The target was the fasciclin domain protein from Acetobacteraceae.

Target sequence: MRFGTIAARLTATIGISLAALAGLASNAQAQNRNCVDTLMGLDGGSRFAGVLALTHVAEDIKGAGYFTIFAPTDAAIGAASFLADRIFPMQSGSQRQPDPVLGPAAVNAHILDGRYTSASLKPGETVTTRTRAGNQITVTNQEGKVTITGYGGATATVVRADIPCANGVIHVIDHVLIRDR

Starting minibinder sequence: SASEREFLAAYMRYVREEFREQDSFQEEKIAGVSPGQAEQREHLRKRLARWRRLEVLTMARLERLYAEEPD

Predicted starting complex, target first:
């Protein structure tokens, strides 16, 4: 009876803590899963994720530091230039190897050092910054619509923002951030 | 095709301009580092060296693609 009473109170206390920890653990596990693994799990983004995962960039962004990744959809890549098709090959059953130079360069043109969420840019603000590839991009928040202008005026819209990963954040975009015309 | 060759030629010019602008920007940042911040200066120098190597590799690859693309 004393053992059962102590176990019931400990169970209730542990239960409350476990429920709170489960909520925190759920967020922590989403944040502890690195950005590479998170990208590999996104539907409709296999071409971009494949190049990232199959090049040295995967190791570069698994380590220390925080990153922001603008991940184009497979549809966005398919609608772009012949160069985008070559850089980001189809990840179908007959898999083409990514270009060992242009693949990393293009993937790095979609990655910023630092964690920048949609809240990092206030409505009406514009920021100009440089990607890991060194090229300049411009990010604009117009009434909640976040757009990126990249190489040669290529413009993309964020269609799914703030996907968390342990070392950063992923934003899904509707256009590649490389010159397509 | 001829249009793909023209696209690659324009793309290479744009990439050279971007690397030139980055090179100038990073040199200015390095020159602006306080004399007492040797670690930050070394970090910026390493980043600039990485980007200069990336330019060489990227341009060499694009030149090869251009040469391989038929008229």
């Amino acid at each position: 009876m004393r053992f059962g009473t102590i176990a019931a109170r400990l169970t209730a206390t542990i239960g409350i803590s476990l429920a709170a920890l489960a909520g925190l653990a759920s967020n922590a596990q989403a944040q502890n899963r690195n950005c590479v693994d998170t990208l590999m799990g996104l539907d409709g983004g296999s071409r971009f994720a494949g190049v990232l995962a199959l090049t040295h960039v995967a190791e570069d962004i698994k380590g220390a530091g925080y990153f922001t990744i603008f991940a184009p959809t497979d549809a966005a890549i398919g609608a772009a230039s012949f160069l985008a098709d070559r850089i980001f090959p189809m990840q179908s059953g007959s898999q083409r190897q990514p270009d060992p130079v242009l693949g990393p360069a293009a993937v790095n043109a979609h990655i910023l050092d630092g964690r920048y969420t949609s809240a990092s840019l206030k409505p009406g603000e514009t920021v100009t910054t440089r990607t890991r590839a060194g090229n300049q991009i411009t990010v604009t928040n117009q009434e909640g619509k976040v757009t990126i202008t990249g190489y040669g005026g290529a413009t993309a819209t964020v269609v799914r923002a703030d996907i968390p990963c342990a070392n950063g954040v992923i934003h899904v975009i509707d256009h590649v951030l490389i010159r397509d015309r | 095709s001829a249009s793909e060759r023209e696209f690659l030629a324009a793309y290479m010019r744009y990439v050279r301009e971007e690397f030139r602008e980055q090179d100038s920007f990073q040199e200015e940042k390095i020159a602006g580092v306080s004399p007492g911040q040797a670690e930050q200066r070394e970090h910026l120098r390493k980043r600039l060296a990485r980007w200069r190597r990336l330019e060489v590799l990227t341009m060499a690859r694009l030149e090869r693609l251009y040469a391989e693309e038929p008229d």

All structures and binding outcomes here were predicted by computer, and none was measured.

The first variant, Glu4→Leu/Leu54→Met, was a far poorer predicted binder than the starting design. Glu4, on the binder's first helix, had rested against target Phe82, while Leu54, on the second, had no stable partner. Leucine might seem a natural neighbor for an aromatic ring, but the variant could not be docked reliably, and the old contacts did not explain why.

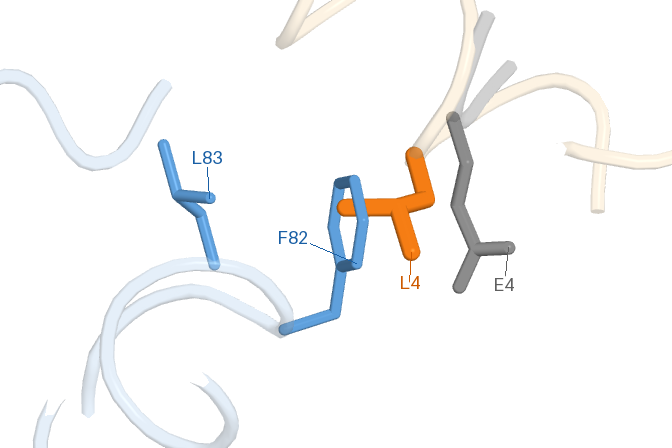
Glu4→Leu overlaid on the earlier pose near target Phe82 and Leu83, with the old side chain gray, the new one orange and target residues blue. Here and below, any dashes link polar atoms that lie close in one sampled model; only those that persist from model to model count as bonds in the text.

Glu4→Lys/Phe25→Trp came out ahead in the prediction and became the baseline. Both first-helix positions kept their partners, Lys4 lying against target Phe82 and Trp25 against target Arg130. Lysine can lay its methylenes along a ring, and an indole offers arginine a broader face than a phenyl does, so either mutation could have helped.

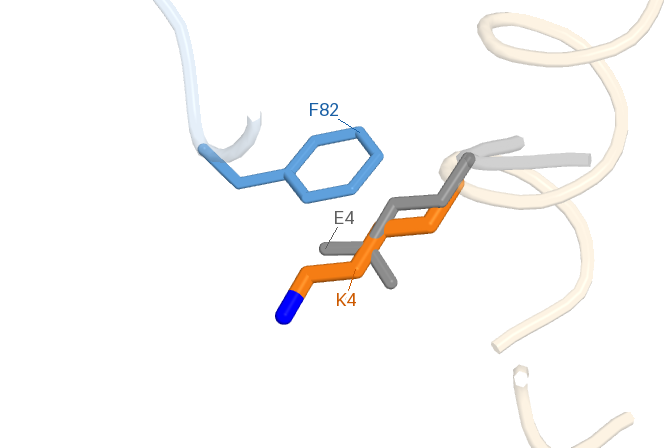
Glu4→Lys beside target Phe82.

With Leu8→Val/Trp25→Phe, computed binding fell sharply and no dependable pose remained. Leu8 had reached from the first helix to Phe82 and Leu83, a hydrophobic pair on a target helix. The shorter valine may have fallen short of them. Phe25 had been tolerated in the starting design, which cast more suspicion on position 8.

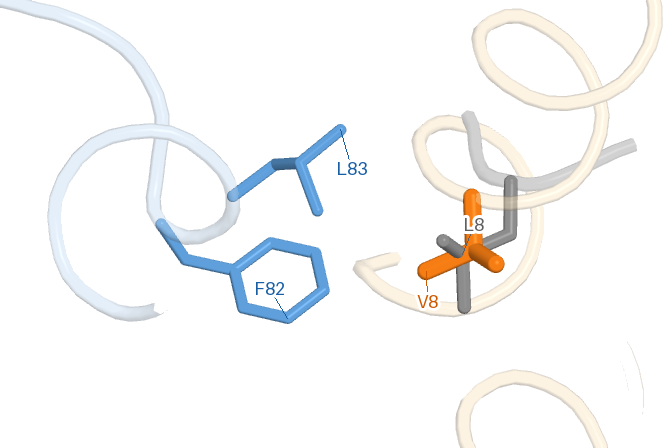
Leu8→Val with target Phe82 and Leu83.

The calculation strongly disfavored Lys4→Arg/Phe7→Met. Binder Phe7 had sat among target Ser81, Phe82, Leu83, Asp180 and Arg181, spanning the hydrophobic patch and the target's C-terminal tail. Methionine gave up that flat ring, and arginine put a bulkier charged group where Lys4 had met target Phe82. The pose became uncertain, with neither mutation separately accountable.

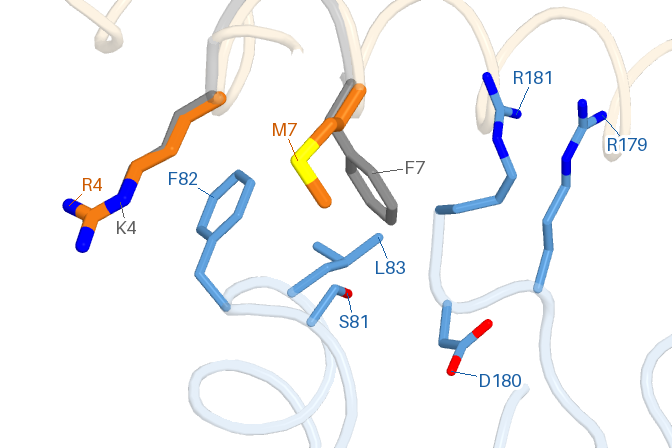
Lys4→Arg/Phe7→Met with target Ser81 to Leu83 and Arg179 to Arg181.

Gln22→Asp/Leu62→Ile scored far below the baseline and had no convincing placement. Gln22, on the first helix, had lain over target Gly134, and Leu62, on the second, against target Leu102. One mutation shortened and charged a side chain, and the other moved a branch next to the helix backbone. Either could have disturbed the fit.

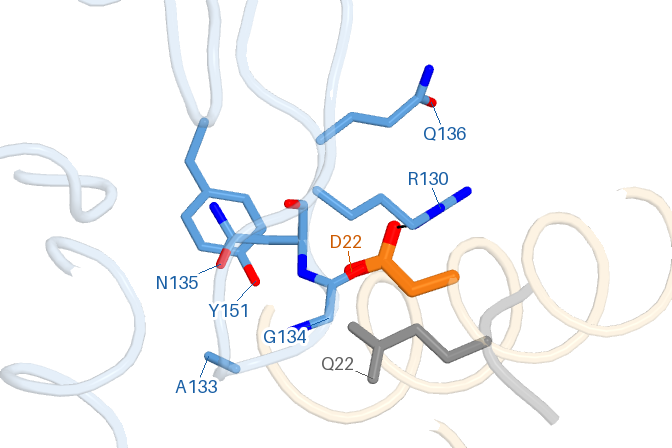
Gln22→Asp near target Arg130, Gly134, Gln136 and Tyr151.

Tyr14→Pro/Arg61→Gln came out far behind in the prediction. Binder Tyr14 had touched target Tyr151 and Arg179. Arg61, on the second helix, had formed a salt bridge with target Asp99 and leaned on Val101 and Leu102, despite the nearby positive charge of target Arg86. Proline probably distorted the first helix, and glutamine could not supply the ion pair. No reliable complex emerged.

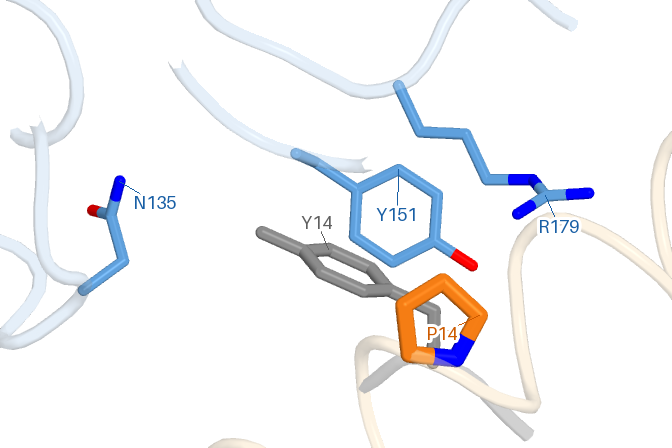
Tyr14→Pro overlaid on the earlier pose near target Asn135, Tyr151 and Arg179.

Phe7→Arg/Glu21→Asn was a much poorer predicted binder, with no settled pose. It placed a positive charge where the Phe7 ring had met target Phe82, Leu83 and Arg181, and it removed the acid with which binder Glu21 had paired with target Arg130. Both mutations plausibly made the first helix a worse match for an arginine-rich surface.

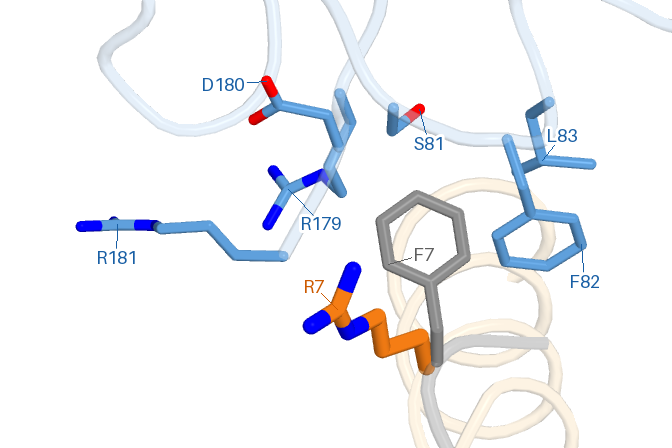
Phe7→Arg with target Ser81 to Leu83 and Arg179 to Arg181.

Computed binding dropped steeply for Leu8→Ser/Glu18→Asp, and its docking was unreliable. Binder Glu18 had only grazed target Asn135 and Gln136, so there was little contact to lose there. Serine, however, was too small and polar to cover target Phe82 and Leu83 as Leu8 had, making it the likelier cause.

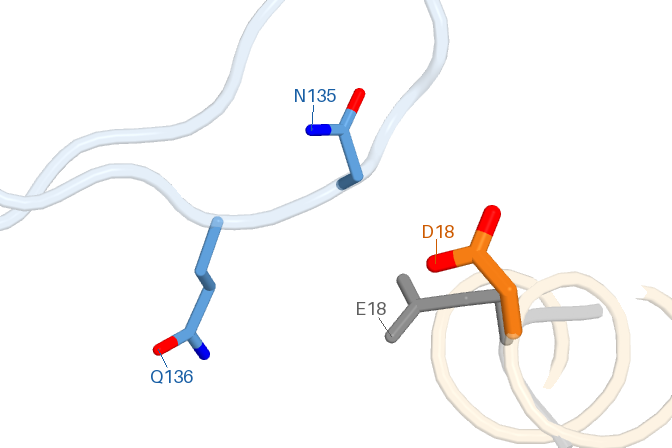
Glu18→Asp overlaid on the earlier pose near target Asn135 and Gln136.

Leu57→Val/Leu65→Arg was heavily disfavored by the calculation. On the binder's second helix, Leu57 had contacted target Val101 and Leu65 had lain along target Arg86. Valine shortened one nonpolar contact, while arginine brought like charges together at the other. Either might explain why no clear binding mode was found.

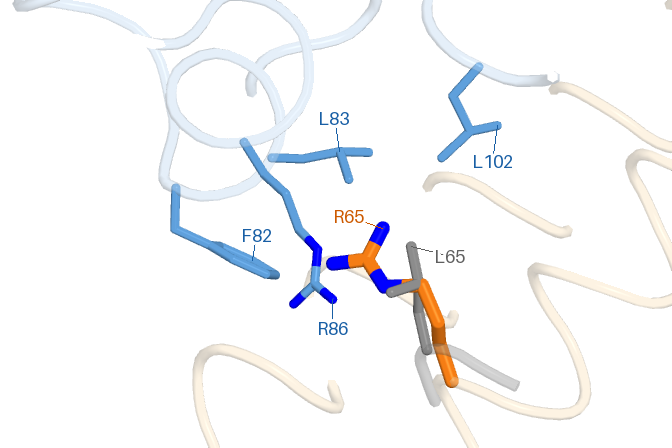
Leu65→Arg overlaid on the earlier pose near target Phe82, Leu83, Arg86 and Leu102.

Tyr14→Trp/Glu21→Trp scored far below the baseline, without a trustworthy pose. The larger ring at 14 may have crowded target Tyr151 and Arg179, which the tyrosine had touched. Tryptophan at 21 also removed the salt bridge to target Arg130, leaving the first helix bulkier and less acidic.

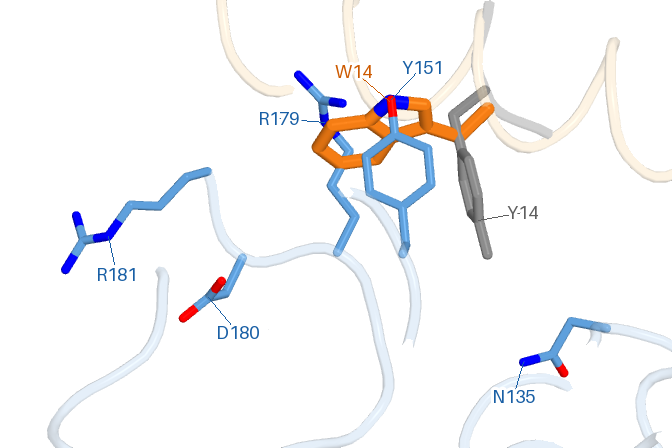
Tyr14→Trp overlaid on the earlier pose near target Asn135, Tyr151 and Arg179 to Arg181.

Glu18→Asp/Gln22→Asp was a far better predicted binder and became the baseline. Position 18 went from brushing target Asn135 and Gln136 to a salt bridge with target Arg179. Position 22 left target Gly134 for a salt bridge with Arg130 and a hydrogen bond to Gln136. Two short acids, one helical turn apart, now each held an arginine.

The surrounding contacts shifted too. Binder Tyr11 gained a hydrogen bond to the backbone of target Arg179, and binder Gln26 and Arg47 came up against target Arg130. Binder Glu21 lost its bridge to that arginine, while Leu8 lost touch with target Leu83, and Tyr14 with target Tyr151. Each aspartate had appeared earlier in a disfavored variant, so either the accompanying Leu8→Ser and Leu62→Ile had done that damage or the two acids helped only together.

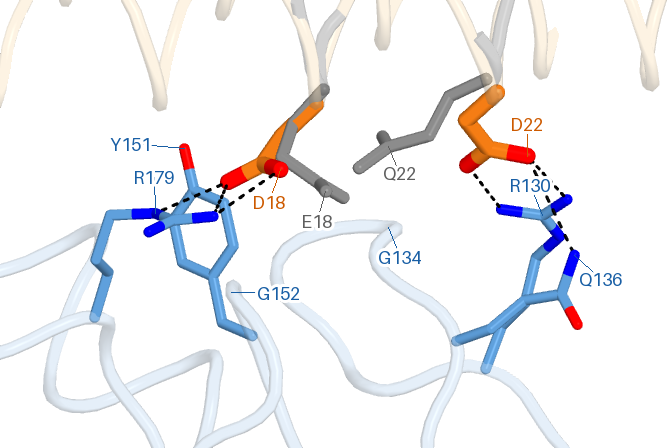
Glu18→Asp/Gln22→Asp with the old binder overlaid on the new pose, near target Arg130, Gln136, Tyr151 and Arg179.

With Tyr11→Ile/Leu54→Ile, computed binding went far down and the pose was no longer credible. Binder Tyr11 had contacted target Leu83 and Arg179 while hydrogen bonding to the latter's backbone, and isoleucine has neither the reach nor the hydroxyl for that. Binder Leu54 had only skimmed target Ala105 and Ala133, so the tyrosine looked like the greater loss.

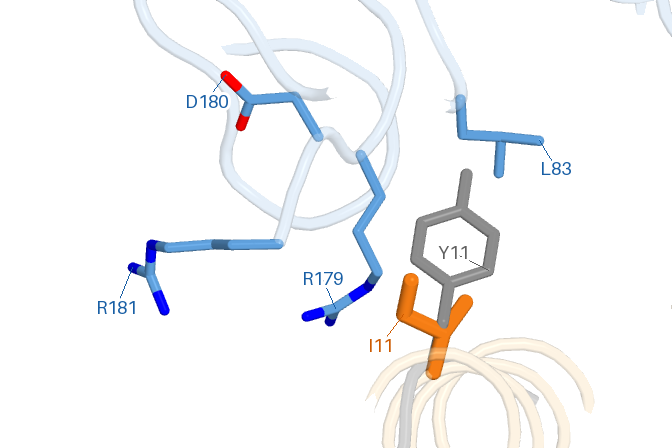
Tyr11→Ile overlaid on the earlier pose near target Leu83 and Arg179 to Arg181.

The prediction put Leu8→Asp/Leu54→Gln far behind, with no firm placement on the target. Aspartate set a charge where Leu8 had covered target Phe82, and glutamine brought a polar group toward target Ala105 and Ala133. Both traded leucine for a side chain that probably suited those nonpolar neighbors less well.

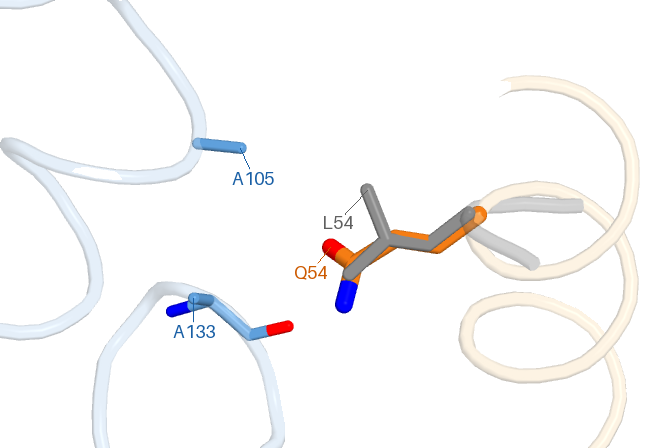
Leu54→Gln overlaid on the earlier pose near target Ala105 and Ala133.

Phe7→Asn/Trp25→Ser scored about level with the baseline, which was retained. Of the broad Phe7 footprint, Asn7 kept only target Phe82. Trp25 had by then been just brushing target Gln136, and Ser25 had no lasting partner. Elsewhere, binder Leu62 settled against target Leu102, and binder Arg61 drew near target Arg86. Neither ring appeared essential in this baseline, perhaps because the aspartates now anchored the helix.

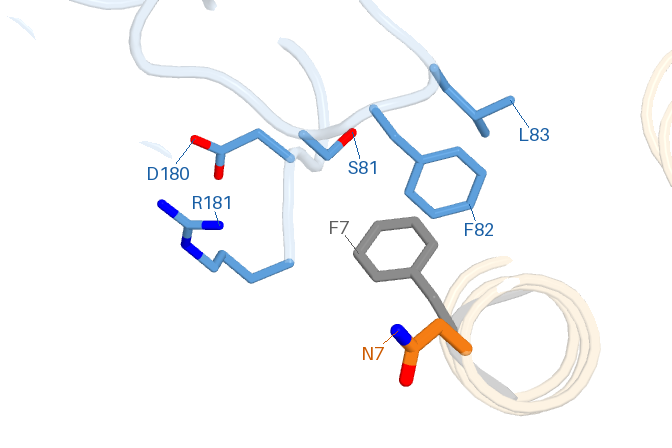
Phe7→Asn with target Ser81 to Leu83, Asp180 and Arg181.

Thr58→Phe/Leu62→Met was strongly disfavored by the calculation and yielded no reliable pose. These second-helix residues had made only light contacts, Thr58 with target Val101 and Leu102, and Leu62 with target Leu83 and Leu102. Light contact need not mean spare room, and the phenyl ring may have been too large, though the methionine could also have contributed.

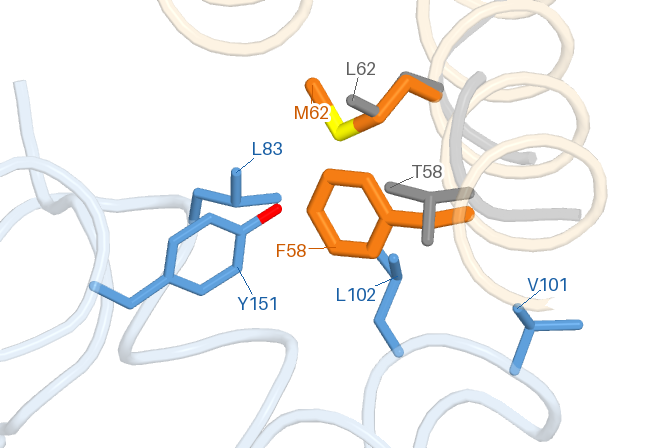
Thr58→Phe/Leu62→Met overlaid on the earlier pose near target Leu83, Val101, Leu102 and Tyr151.

Arg47→Met/Leu65→Tyr was a far poorer predicted binder, its position on the target left uncertain. Arg47, on the second helix, had lain against target Arg130, so methionine might have been expected to relieve repulsion. Any such benefit was apparently outweighed, whether by losing that contact or by putting a bulky tyrosine where Leu65 had met target Arg86.

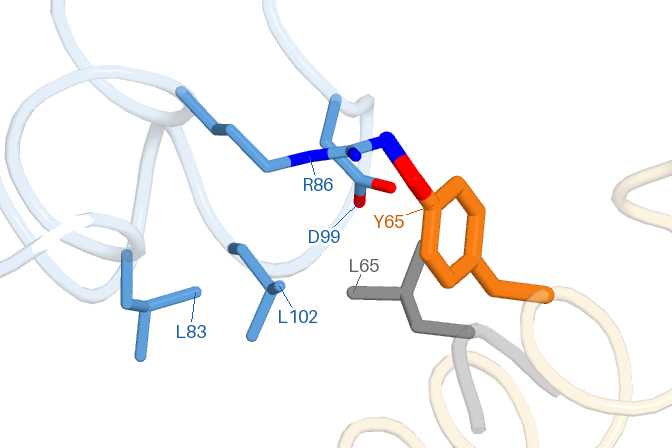
Leu65→Tyr with target Leu83, Arg86, Asp99 and Leu102.

Ala10→Glu/Tyr14→Gly came out ahead in the prediction and was carried forward as the baseline. Position 10 had no steady partner before or after, and Gly14 kept only a trace of the tyrosine's contact with target Arg179. Binder Asp22 gained a hydrogen bond to target Tyr151, while binder Arg61 moved near target Arg86. Removing the ring may have let the helix seat better, without the backbone constraint of proline or the bulk of tryptophan. Alternatively, Glu10 may have helped through long-range attraction to the target's arginines.

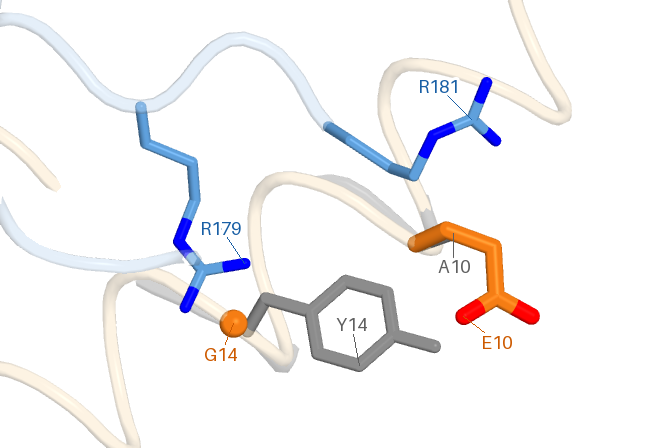
Ala10→Glu/Tyr14→Gly near target Arg179 and Arg181.

Computed binding declined steeply with Lys4→Val/Leu65→Gln, and no well-defined complex was obtained. Valine lacked the long chain that Lys4 had laid against target Phe82. Glutamine added polarity where Leu65 had lightly touched target Leu83, Arg86 and Leu102. Such modest contacts did not readily explain so large a drop.

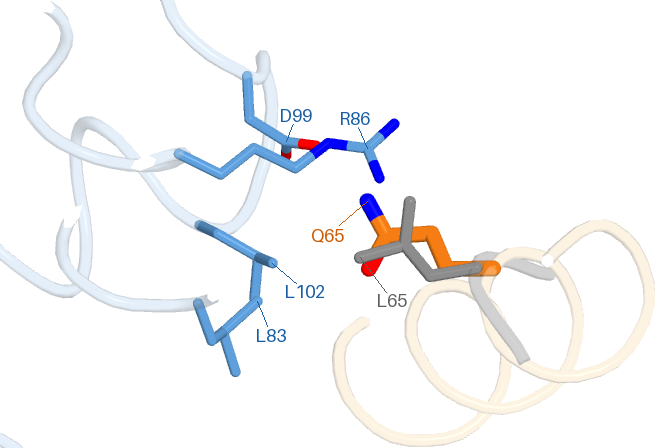
Leu65→Gln overlaid on the earlier pose near target Leu83, Arg86, Asp99 and Leu102.

The best design overall carried Glu4→Lys/Ala10→Glu/Tyr14→Gly/Glu18→Asp/Gln22→Asp/Phe25→Trp. It was a far better predicted binder than the starting design, with a confidently modelled interface.

Final sequence: SASKREFLAEYMRGVREDFREDDSWQEEKIAGVSPGQAEQREHLRKRLARWRRLEVLTMARLERLYAEEPD

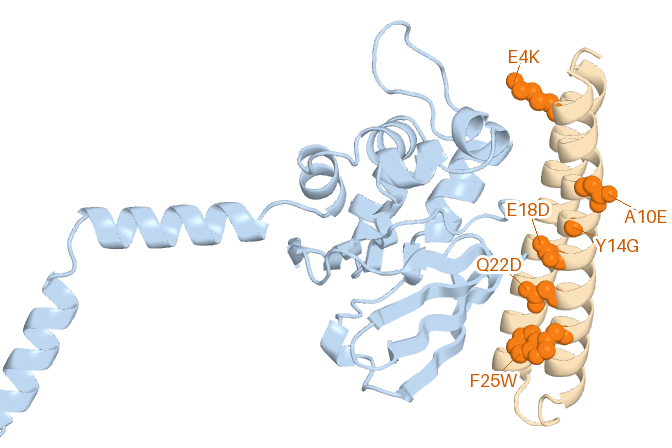
The final complex, with the target pale blue, the binder pale orange and side chains that differ from the start as orange spheres.

For this target, the predictions favored a first helix presenting short acids to two arginines, with binder Asp18 paired to target Arg179 and binder Asp22 to target Arg130. They also favored tyrosine at 11, for target Leu83 and the Arg179 backbone, and leucine at 8 and lysine at 4 against target Phe82. Binder Phe7 and Trp25 added contacts but were jointly replaceable once the aspartates were present, and position 14 needed no side chain when accompanied by Glu10.

On the second helix, the favored design kept Arg61 for target Asp99, Leu62 for target Leu102, and Trp51, which was never varied, over target Gly134, Asn135 and Tyr151. Every variant that replaced binder Leu8, Leu54, Leu62 or Leu65 fell far behind in the prediction, even where the contact looked slight. The calculations argued against shorter or polar residues at 8, proline or tryptophan at 14, a large ring at 58, and new positive charges facing the target's arginines. Because the mutations always came in pairs, these preferences were inferences, and none was established for a single position alone.